Engineer: The target is the DUF4351 domain-containing protein from Candidatus Competibacteraceae.
Target sequence: MLLPARWPGVRMDAVNDLSEVRDMLAERVMEWTEEWKQRGLQQGLQQGLDSERHLMVRQVRRRFGDMVAAHSAPLLAQITEPTVLEDLGEALLDCADDAAWLARLDAASS
Starting binder: SREEVRELIRLVREEFRESERETMKEIREDARETARELGIRSRRVYNVFYRTYADGFLRDFREFLRELIREIREEARQ

This is the structural model for those sequences.
């Protein structure tokens, strides 16, 4: 029969206490890893993608001016897939002019 | 007895140490695999993901150990 709910695996009954601790720990480890994995993904994608977007807007402004940067920012904000945003970052280095950049950006944000 | 409580605490600490070592290895591997599957190539994205995952787990894990040892000692005083 289970111990009271606060610490169900903790009893001063010798060897059985360690076995219950082991089982309780295994369950908690599974729960914590799932929880923190999901929180880490959410924070990593949100904070990291935001940082990447801000860098790209500064690069667009530097290359193509304030108006192109202002147009690009909301389109970059719509892109939530890491690979798409990273590919656009590489494309920005290769685009010859603002028209090439905007065409690539419009295609990726559709 | 006091010796039995001390031995239980030692065994619990040992169990948690082994579980921490194994789980942290698994978290490192899982984070890398997950980043590959999701196409995460940005170091900034990966670092925030991994640190939140690993540090969040460790904080809860170690807090649980501290609470468990406190309960074991409190039961022994009755």
The structures and binding effects discussed here are all computed predictions, judged at the interface, not measurements. Can R59E together with D60H, both on the binder's second helix, be regarded as beneficial for engagement of the target?

Analyst: No, the pair is predicted to be inconsequential. D60 packs against the target's W32 and W36 and hydrogen-bonds to W36, with the target's like-charged E35 nearby. H60 keeps both tryptophans and hydrogen-bonds to W32 instead. R59 only grazes W36, and E59 has no steady partner. One aromatic-friendly contact seems to replace another, so the running best is still the starting design.

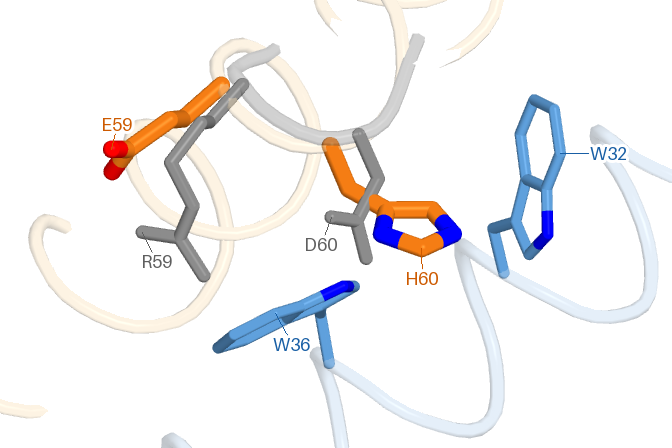
Close-up of R59E and D60H, with the old side chains in gray, the new ones in orange and the target's W32 and W36 in blue. Each close-up shows one of several predicted models, with close polar atoms joined by dashes; only those that persist from model to model count as bonds in the text.

Engineer: What happens to binding of the target when the binder carries V12T and E15Q, both on the first helix?

Analyst: Binding probably stays level. V12 packs on the target's V21, while T12 makes only slight contact with L18 and V21. E15 has a salt bridge with the target's R22; the uncharged Q15 loses it but still packs there. The losses look modest, perhaps because neither contact carries much weight alone. The starting design remains the running best.

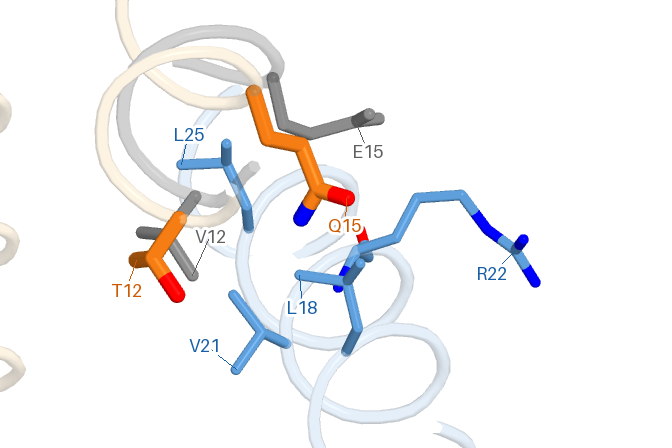
Close-up of V12T and E15Q beside the target's L18, V21, R22 and L25.

Engineer: What's the verdict on T34S, near the end of the first helix?

Analyst: Neutral; predicted binding is unchanged. T34 hydrogen-bonds to the target's K37 and packs on K37 and L41. S34 keeps the hydrogen bond but loses the packing, as expected from a side chain one methyl smaller. The shared hydroxyl may be enough here. This mutant isn't carried forward.

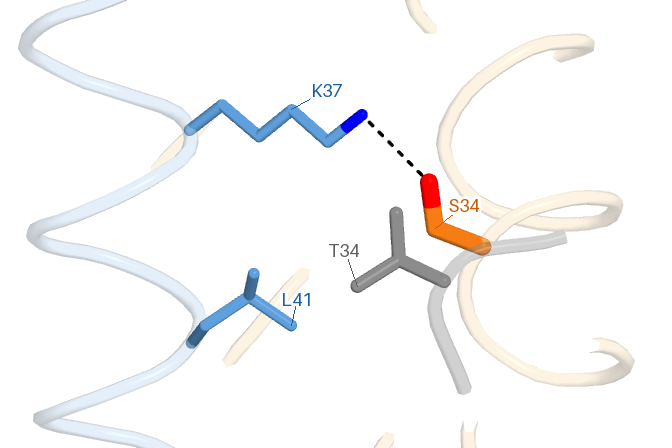
Close-up of T34S beside the target's K37 and L41.

Engineer: Briefly: D60A alone, and binding?

Analyst: No effect expected. D60's hydrogen bond to the target's W36 disappears, along with its packing there, and A60 touches only W32. Alanine also removes the negative charge near the target's E35, which may offset the loss. The running best is unchanged.

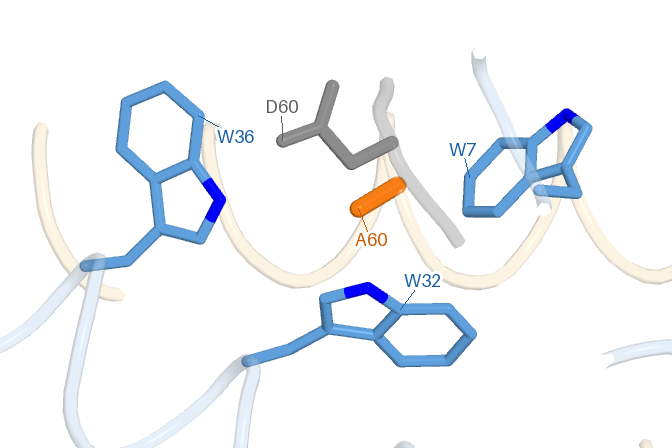
Close-up of D60A beside the target's W7, W32 and W36.

Engineer: What do R59H and F64S, both on the second helix, do to binding?

Analyst: Nothing notable; predicted binding holds steady. F64 packs on the target's M24, R28 and W32. S64 keeps only W32 and adds a hydrogen bond to W7. H59, like R59, has no substantial contact. Nearby, the binder's F16 and L68 now pack on the target's W7, which may compensate for the lost phenyl ring. The starting design stays in place.

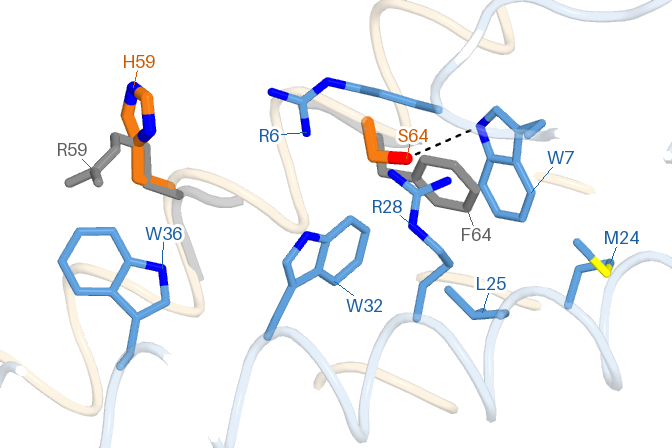
Close-up of R59H and F64S beside the target's R6, W7, M24, L25, R28, W32 and W36.

Engineer: Is the effect of F61L, also on the second helix, on affinity positive, negative, or null?

Analyst: Null, by prediction. F61 packs on the target's L25, V29 and W32, whereas the smaller L61 reaches only W32. Losing two greasy contacts costs little, so this position may not depend on a large aromatic ring. The running best still carries F61.

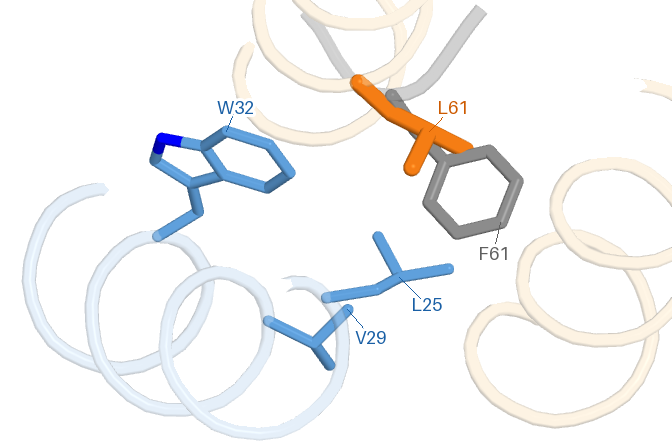
Close-up of F61L beside the target's L25, V29 and W32.

Engineer: Can L11F on the first helix, combined with F64E on the second, be regarded as beneficial for engagement of the target?

Analyst: Yes, the pair is predicted to be beneficial, and it becomes the running best. F11 packs on the target's L18, as L11 does, and adds R22. F64's contacts with M24 and R28 give way to a salt bridge between E64 and the target's R6, with packing on R6, W32 and W36. Opposite charges plausibly favor E64 beside R6. The whole binder also shifts on the target, so the gain can't be assigned to either change.

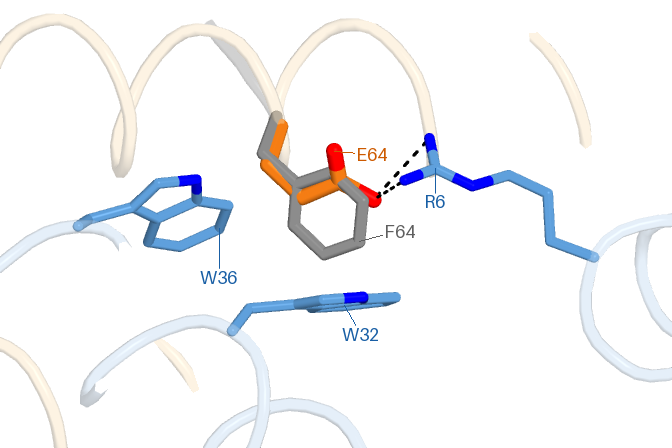
Close-up of F64E beside the target's R6, W32 and W36, with the old binder laid onto the new pose.

Engineer: What happens to binding of the target when this new running best carries T52I on the second helix?

Analyst: Binding probably deteriorates, and by a large margin. In the shifted pose T52 packs on the target's Q43, G44 and Q47, and I52 touches the same three residues. The contacts therefore don't explain the drop. Isoleucine is bulkier and lacks the hydroxyl, but which of these matters is unclear. T52 stays.

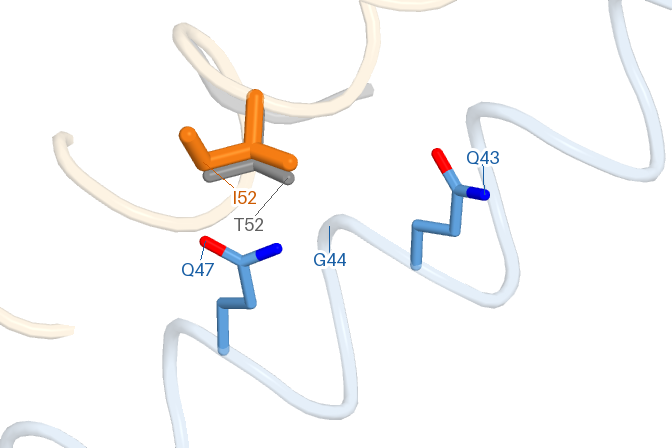
Close-up of T52I beside the target's Q43, G44 and Q47.

Engineer: What's the verdict on F61Q, at a position already tried as leucine?

Analyst: Favourable: binding is predicted to improve, and Q61 joins the running best. F61 now packs on the target's V29 and W36; Q61 gives up V29 and keeps W36. Elsewhere, the binder's S19 gains a hydrogen bond to the target's T33, and L68 packs on W32. As with F61L, losing the ring does no harm, which suggests that this spot doesn't need a greasy side chain.

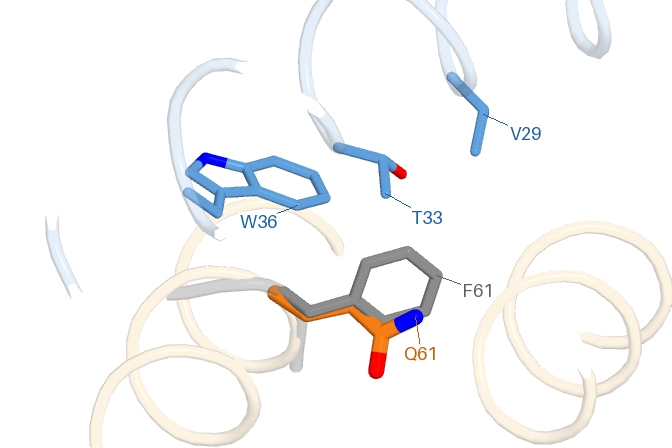
Close-up of F61Q beside the target's V29, T33 and W36.

Engineer: Briefly: R41E in the loop between the helices, with D60N on the second helix, and binding?

Analyst: Predicted to impair it severely. R41 forms salt bridges with the target's E86, D87 and E90, and its backbone hydrogen-bonds to E86. D60 has a salt bridge with the target's R39. The mutant can't be placed with confidence, so its new contacts can't be read. An acid at 41 would face three acids, a likely source of repulsion, but D60N's share is unknown. The running best keeps R41 and D60.

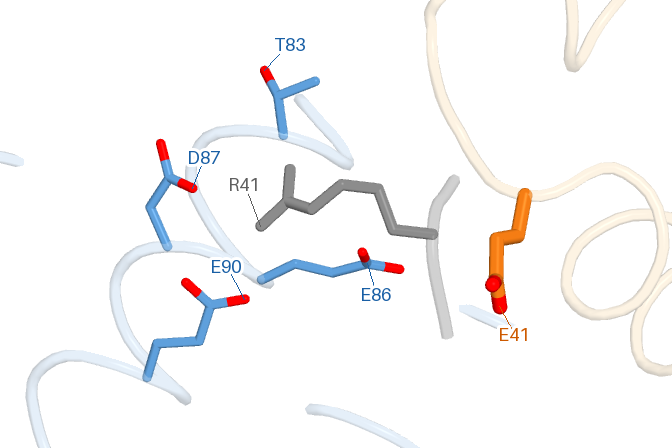
Close-up of R41E beside the target's T83, E86, D87 and E90, with the variant laid onto the earlier design's pose.

Engineer: What does E26K on the first helix do to binding?

Analyst: It is predicted to weaken binding greatly. E26 makes a salt bridge with the target's K37; K26 has no steady partner. Two positive charges would repel each other here, the likeliest reason for the loss. The hydrogen bond from the binder's S19 to the target's T33 goes too. E26 is retained.

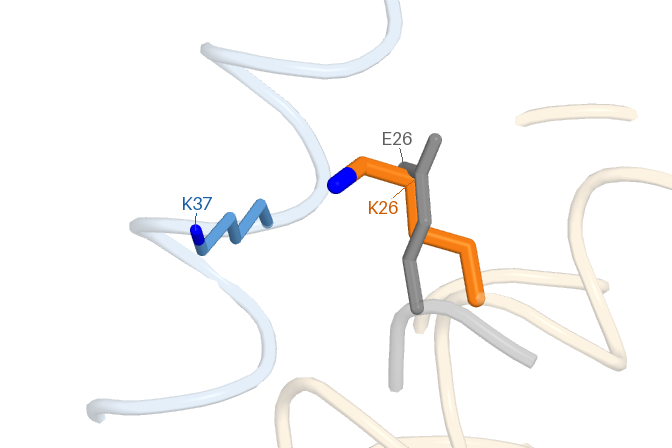
Close-up of E26K beside the target's K37.

Engineer: Is the effect of G39A, in the loop, on affinity positive, negative, or null?

Analyst: Negative, and strongly so by prediction. Both G39 and A39 lie only at the fringe of the target's T83 and E86, so direct contact doesn't explain it. Further away, the binder's R44 loses its hydrogen bonds to the target's S51. Glycine is the more flexible residue, and the loop may need that freedom. The running best keeps G39.

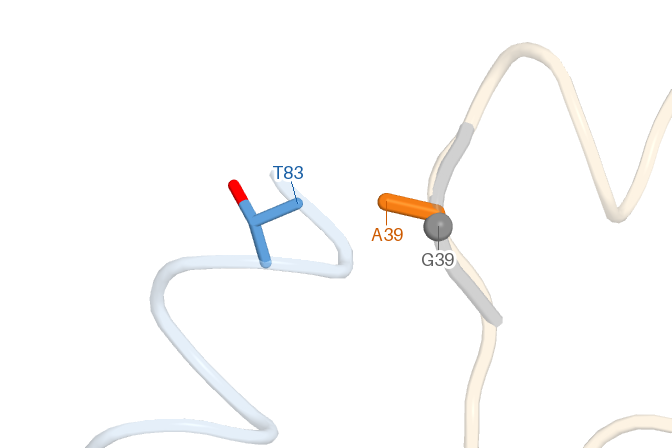
Close-up of G39A beside the target's T83.

Engineer: Can E67L on the second helix be regarded as beneficial for engagement of the target?

Analyst: No, it is predicted to be inconsequential. E67 has a salt bridge with the target's R6, while L67 merely packs against it. The binder's E64 and E71 also pair with R6, so a third acid may be redundant. The change isn't adopted.

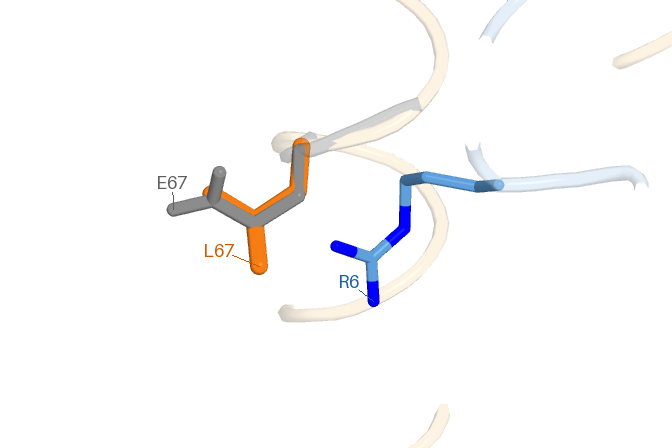
Close-up of E67L beside the target's R6.

Engineer: What happens to binding of the target when the binder carries F57M, mid-way along the second helix?

Analyst: Binding probably deteriorates sharply. F57 packs on the target's T33, W36 and K37; M57 keeps W36 and K37 but loses T33. Methionine is greasy too, so the missing aromatic ring may be what counts. The binder's S19 also loses its hydrogen bond to T33. F57 stays in the running best.

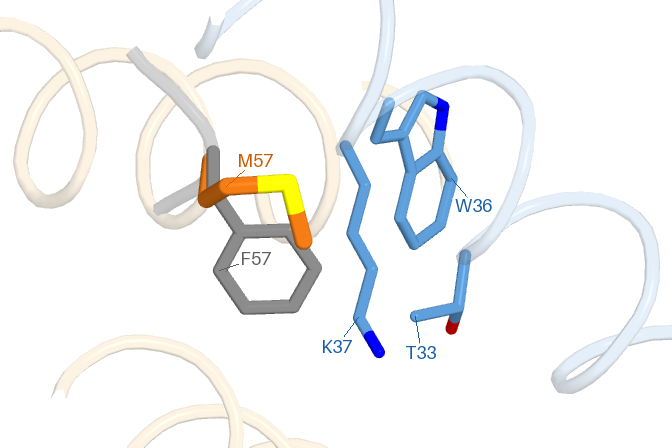
Close-up of F57M beside the target's T33, W36 and K37.

Engineer: What's the verdict on E15F on the first helix with D60Q on the second?

Analyst: Unfavourable, with much weaker binding predicted. F15 actually touches more of the target: R22, L25, A26 and V29, against L25 alone for E15. Q60 hydrogen-bonds to W36 and packs on W32, but the uncharged side chain loses D60's salt bridge with R39. That loss may contribute, though the two changes can't be separated. Added greasy contact clearly doesn't guarantee a gain. Neither change is kept.

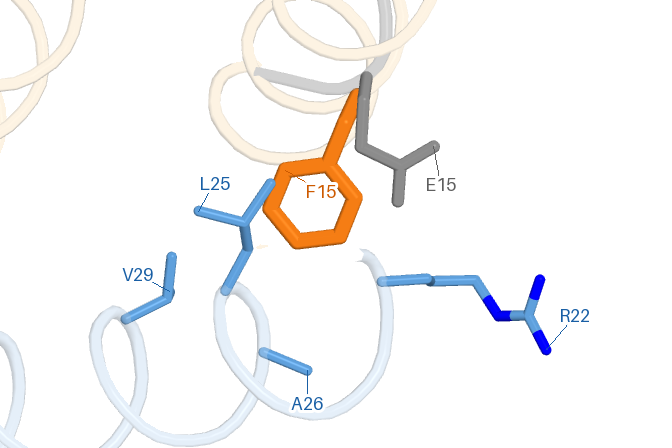
Close-up of E15F beside the target's R22, L25, A26 and V29, with the old binder laid onto the new pose.

Engineer: Briefly: R44M and F49T, both on the second helix, and binding?

Analyst: Predicted to impair it badly. R44 hydrogen-bonds to the side chain and backbone of the target's S51, pairs with E52 and packs on L55. M44 only packs on E52 and L55. F49 packs on L41, G44 and L45; T49 loses L41 but hydrogen-bonds to G44's backbone. Losing charge at 44 and an aromatic ring at 49 could both hurt, in unknown proportion. The running best holds.

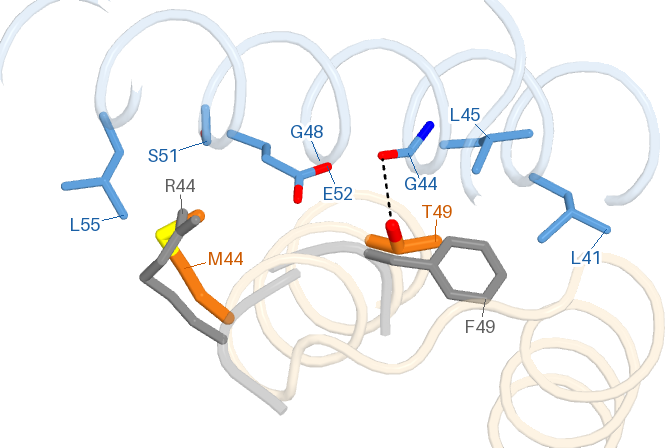
Close-up of R44M and F49T beside the target's L41, G44, L45, G48, S51, E52 and L55.

Engineer: What does R41W, without any partner change, do to binding?

Analyst: It is predicted to weaken binding greatly. W41 has no steady contact, so the salt bridges to the target's E86, D87 and E90 vanish with the backbone hydrogen bond to E86. Tryptophan has no positive charge to offer this acidic patch, the probable reason. The loop's I40 also loses the target's P82. R41 remains.

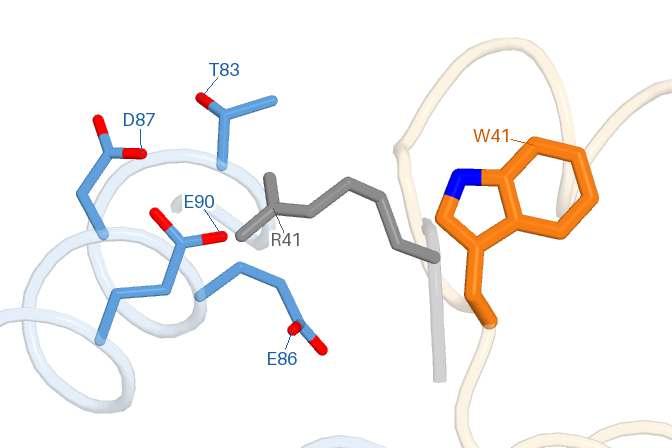
Close-up of R41W beside the target's T83, E86, D87 and E90.

Engineer: Is the effect of F49H with E71Y, both on the second helix, on affinity positive, negative, or null?

Analyst: Negative, and large by prediction. H49 keeps the target's G44 and L45 and hydrogen-bonds to L45's backbone, but loses L41. Y71 packs on L3 and P4 while giving up E71's salt bridge with R6. Histidine is more polar than phenylalanine and may suit this greasy contact less well, but E71Y could share the blame. The running best is unaltered.

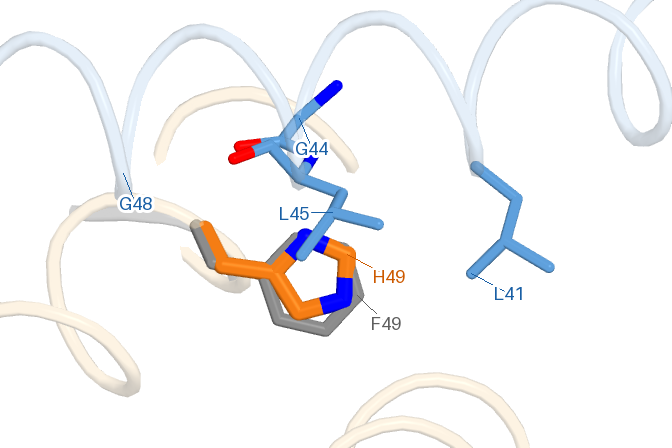
Close-up of F49H beside the target's L41, G44, L45 and G48.

Engineer: Can I40N in the loop, together with F57Y on the second helix, be regarded as beneficial for engagement of the target?

Analyst: No, it is predicted to be highly detrimental. I40 packs on the target's P82, and F57 on T33, W36 and K37. The mutant has no reliable predicted placement, so its contacts can't be compared. Polar asparagine may suit P82 poorly, and tyrosine adds a hydroxyl where F57 packs, but neither can be singled out. Both changes are dropped.

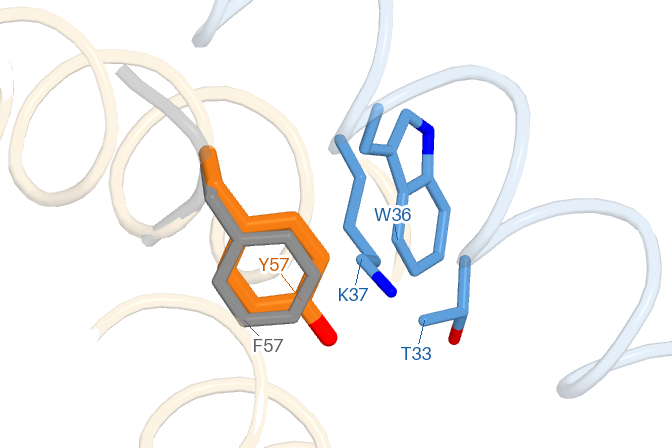
Close-up of F57Y beside the target's T33, W36 and K37, with the variant laid onto the earlier design's pose.

Engineer: Which design finishes as the overall best?

Analyst: The one carrying L11F, F64E and F61Q, predicted to bind far better than the starting design.
Final binder: SREEVRELIRFVREEFRESERETMKEIREDARETARELGIRSRRVYNVFYRTYADGFLRDQREELRELIREIREEARQ

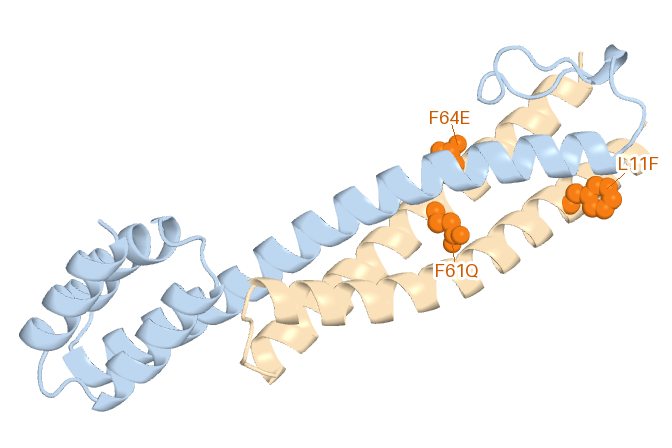
The whole final complex, with the target in pale blue, the binder in pale orange and the side chains that differ from the start as orange spheres.

Engineer: So what does this target want from a binder?

Analyst: The predictions favor charges matched to the target's own. Keep a positive side chain at 41 for E86, D87 and E90, and an acid at 26 for K37; tryptophan at 41 and lysine at 26 each fail alone. Acids at 64 and 71 suit R6, though their changes were only tested in pairs, and 67 tolerates leucine.

Keep phenylalanine at 57, against T33, W36 and K37. Phenylalanine at 49 and arginine at 44 also look valuable, with less certainty because their replacements came in combination. Preserve T52 and G39, even though the contacts don't show why they matter.

There is freedom at 61, where glutamine is favored and leucine was neutral in the earlier pose. Serine at 34 was neutral there too. Position 60 tolerated alanine in that pose, but after the shift D60 pairs with R39, and its replacements were tested only alongside other changes. Above all, avoid reversing a matched charge, and don't assume that a larger, greasier side chain will help.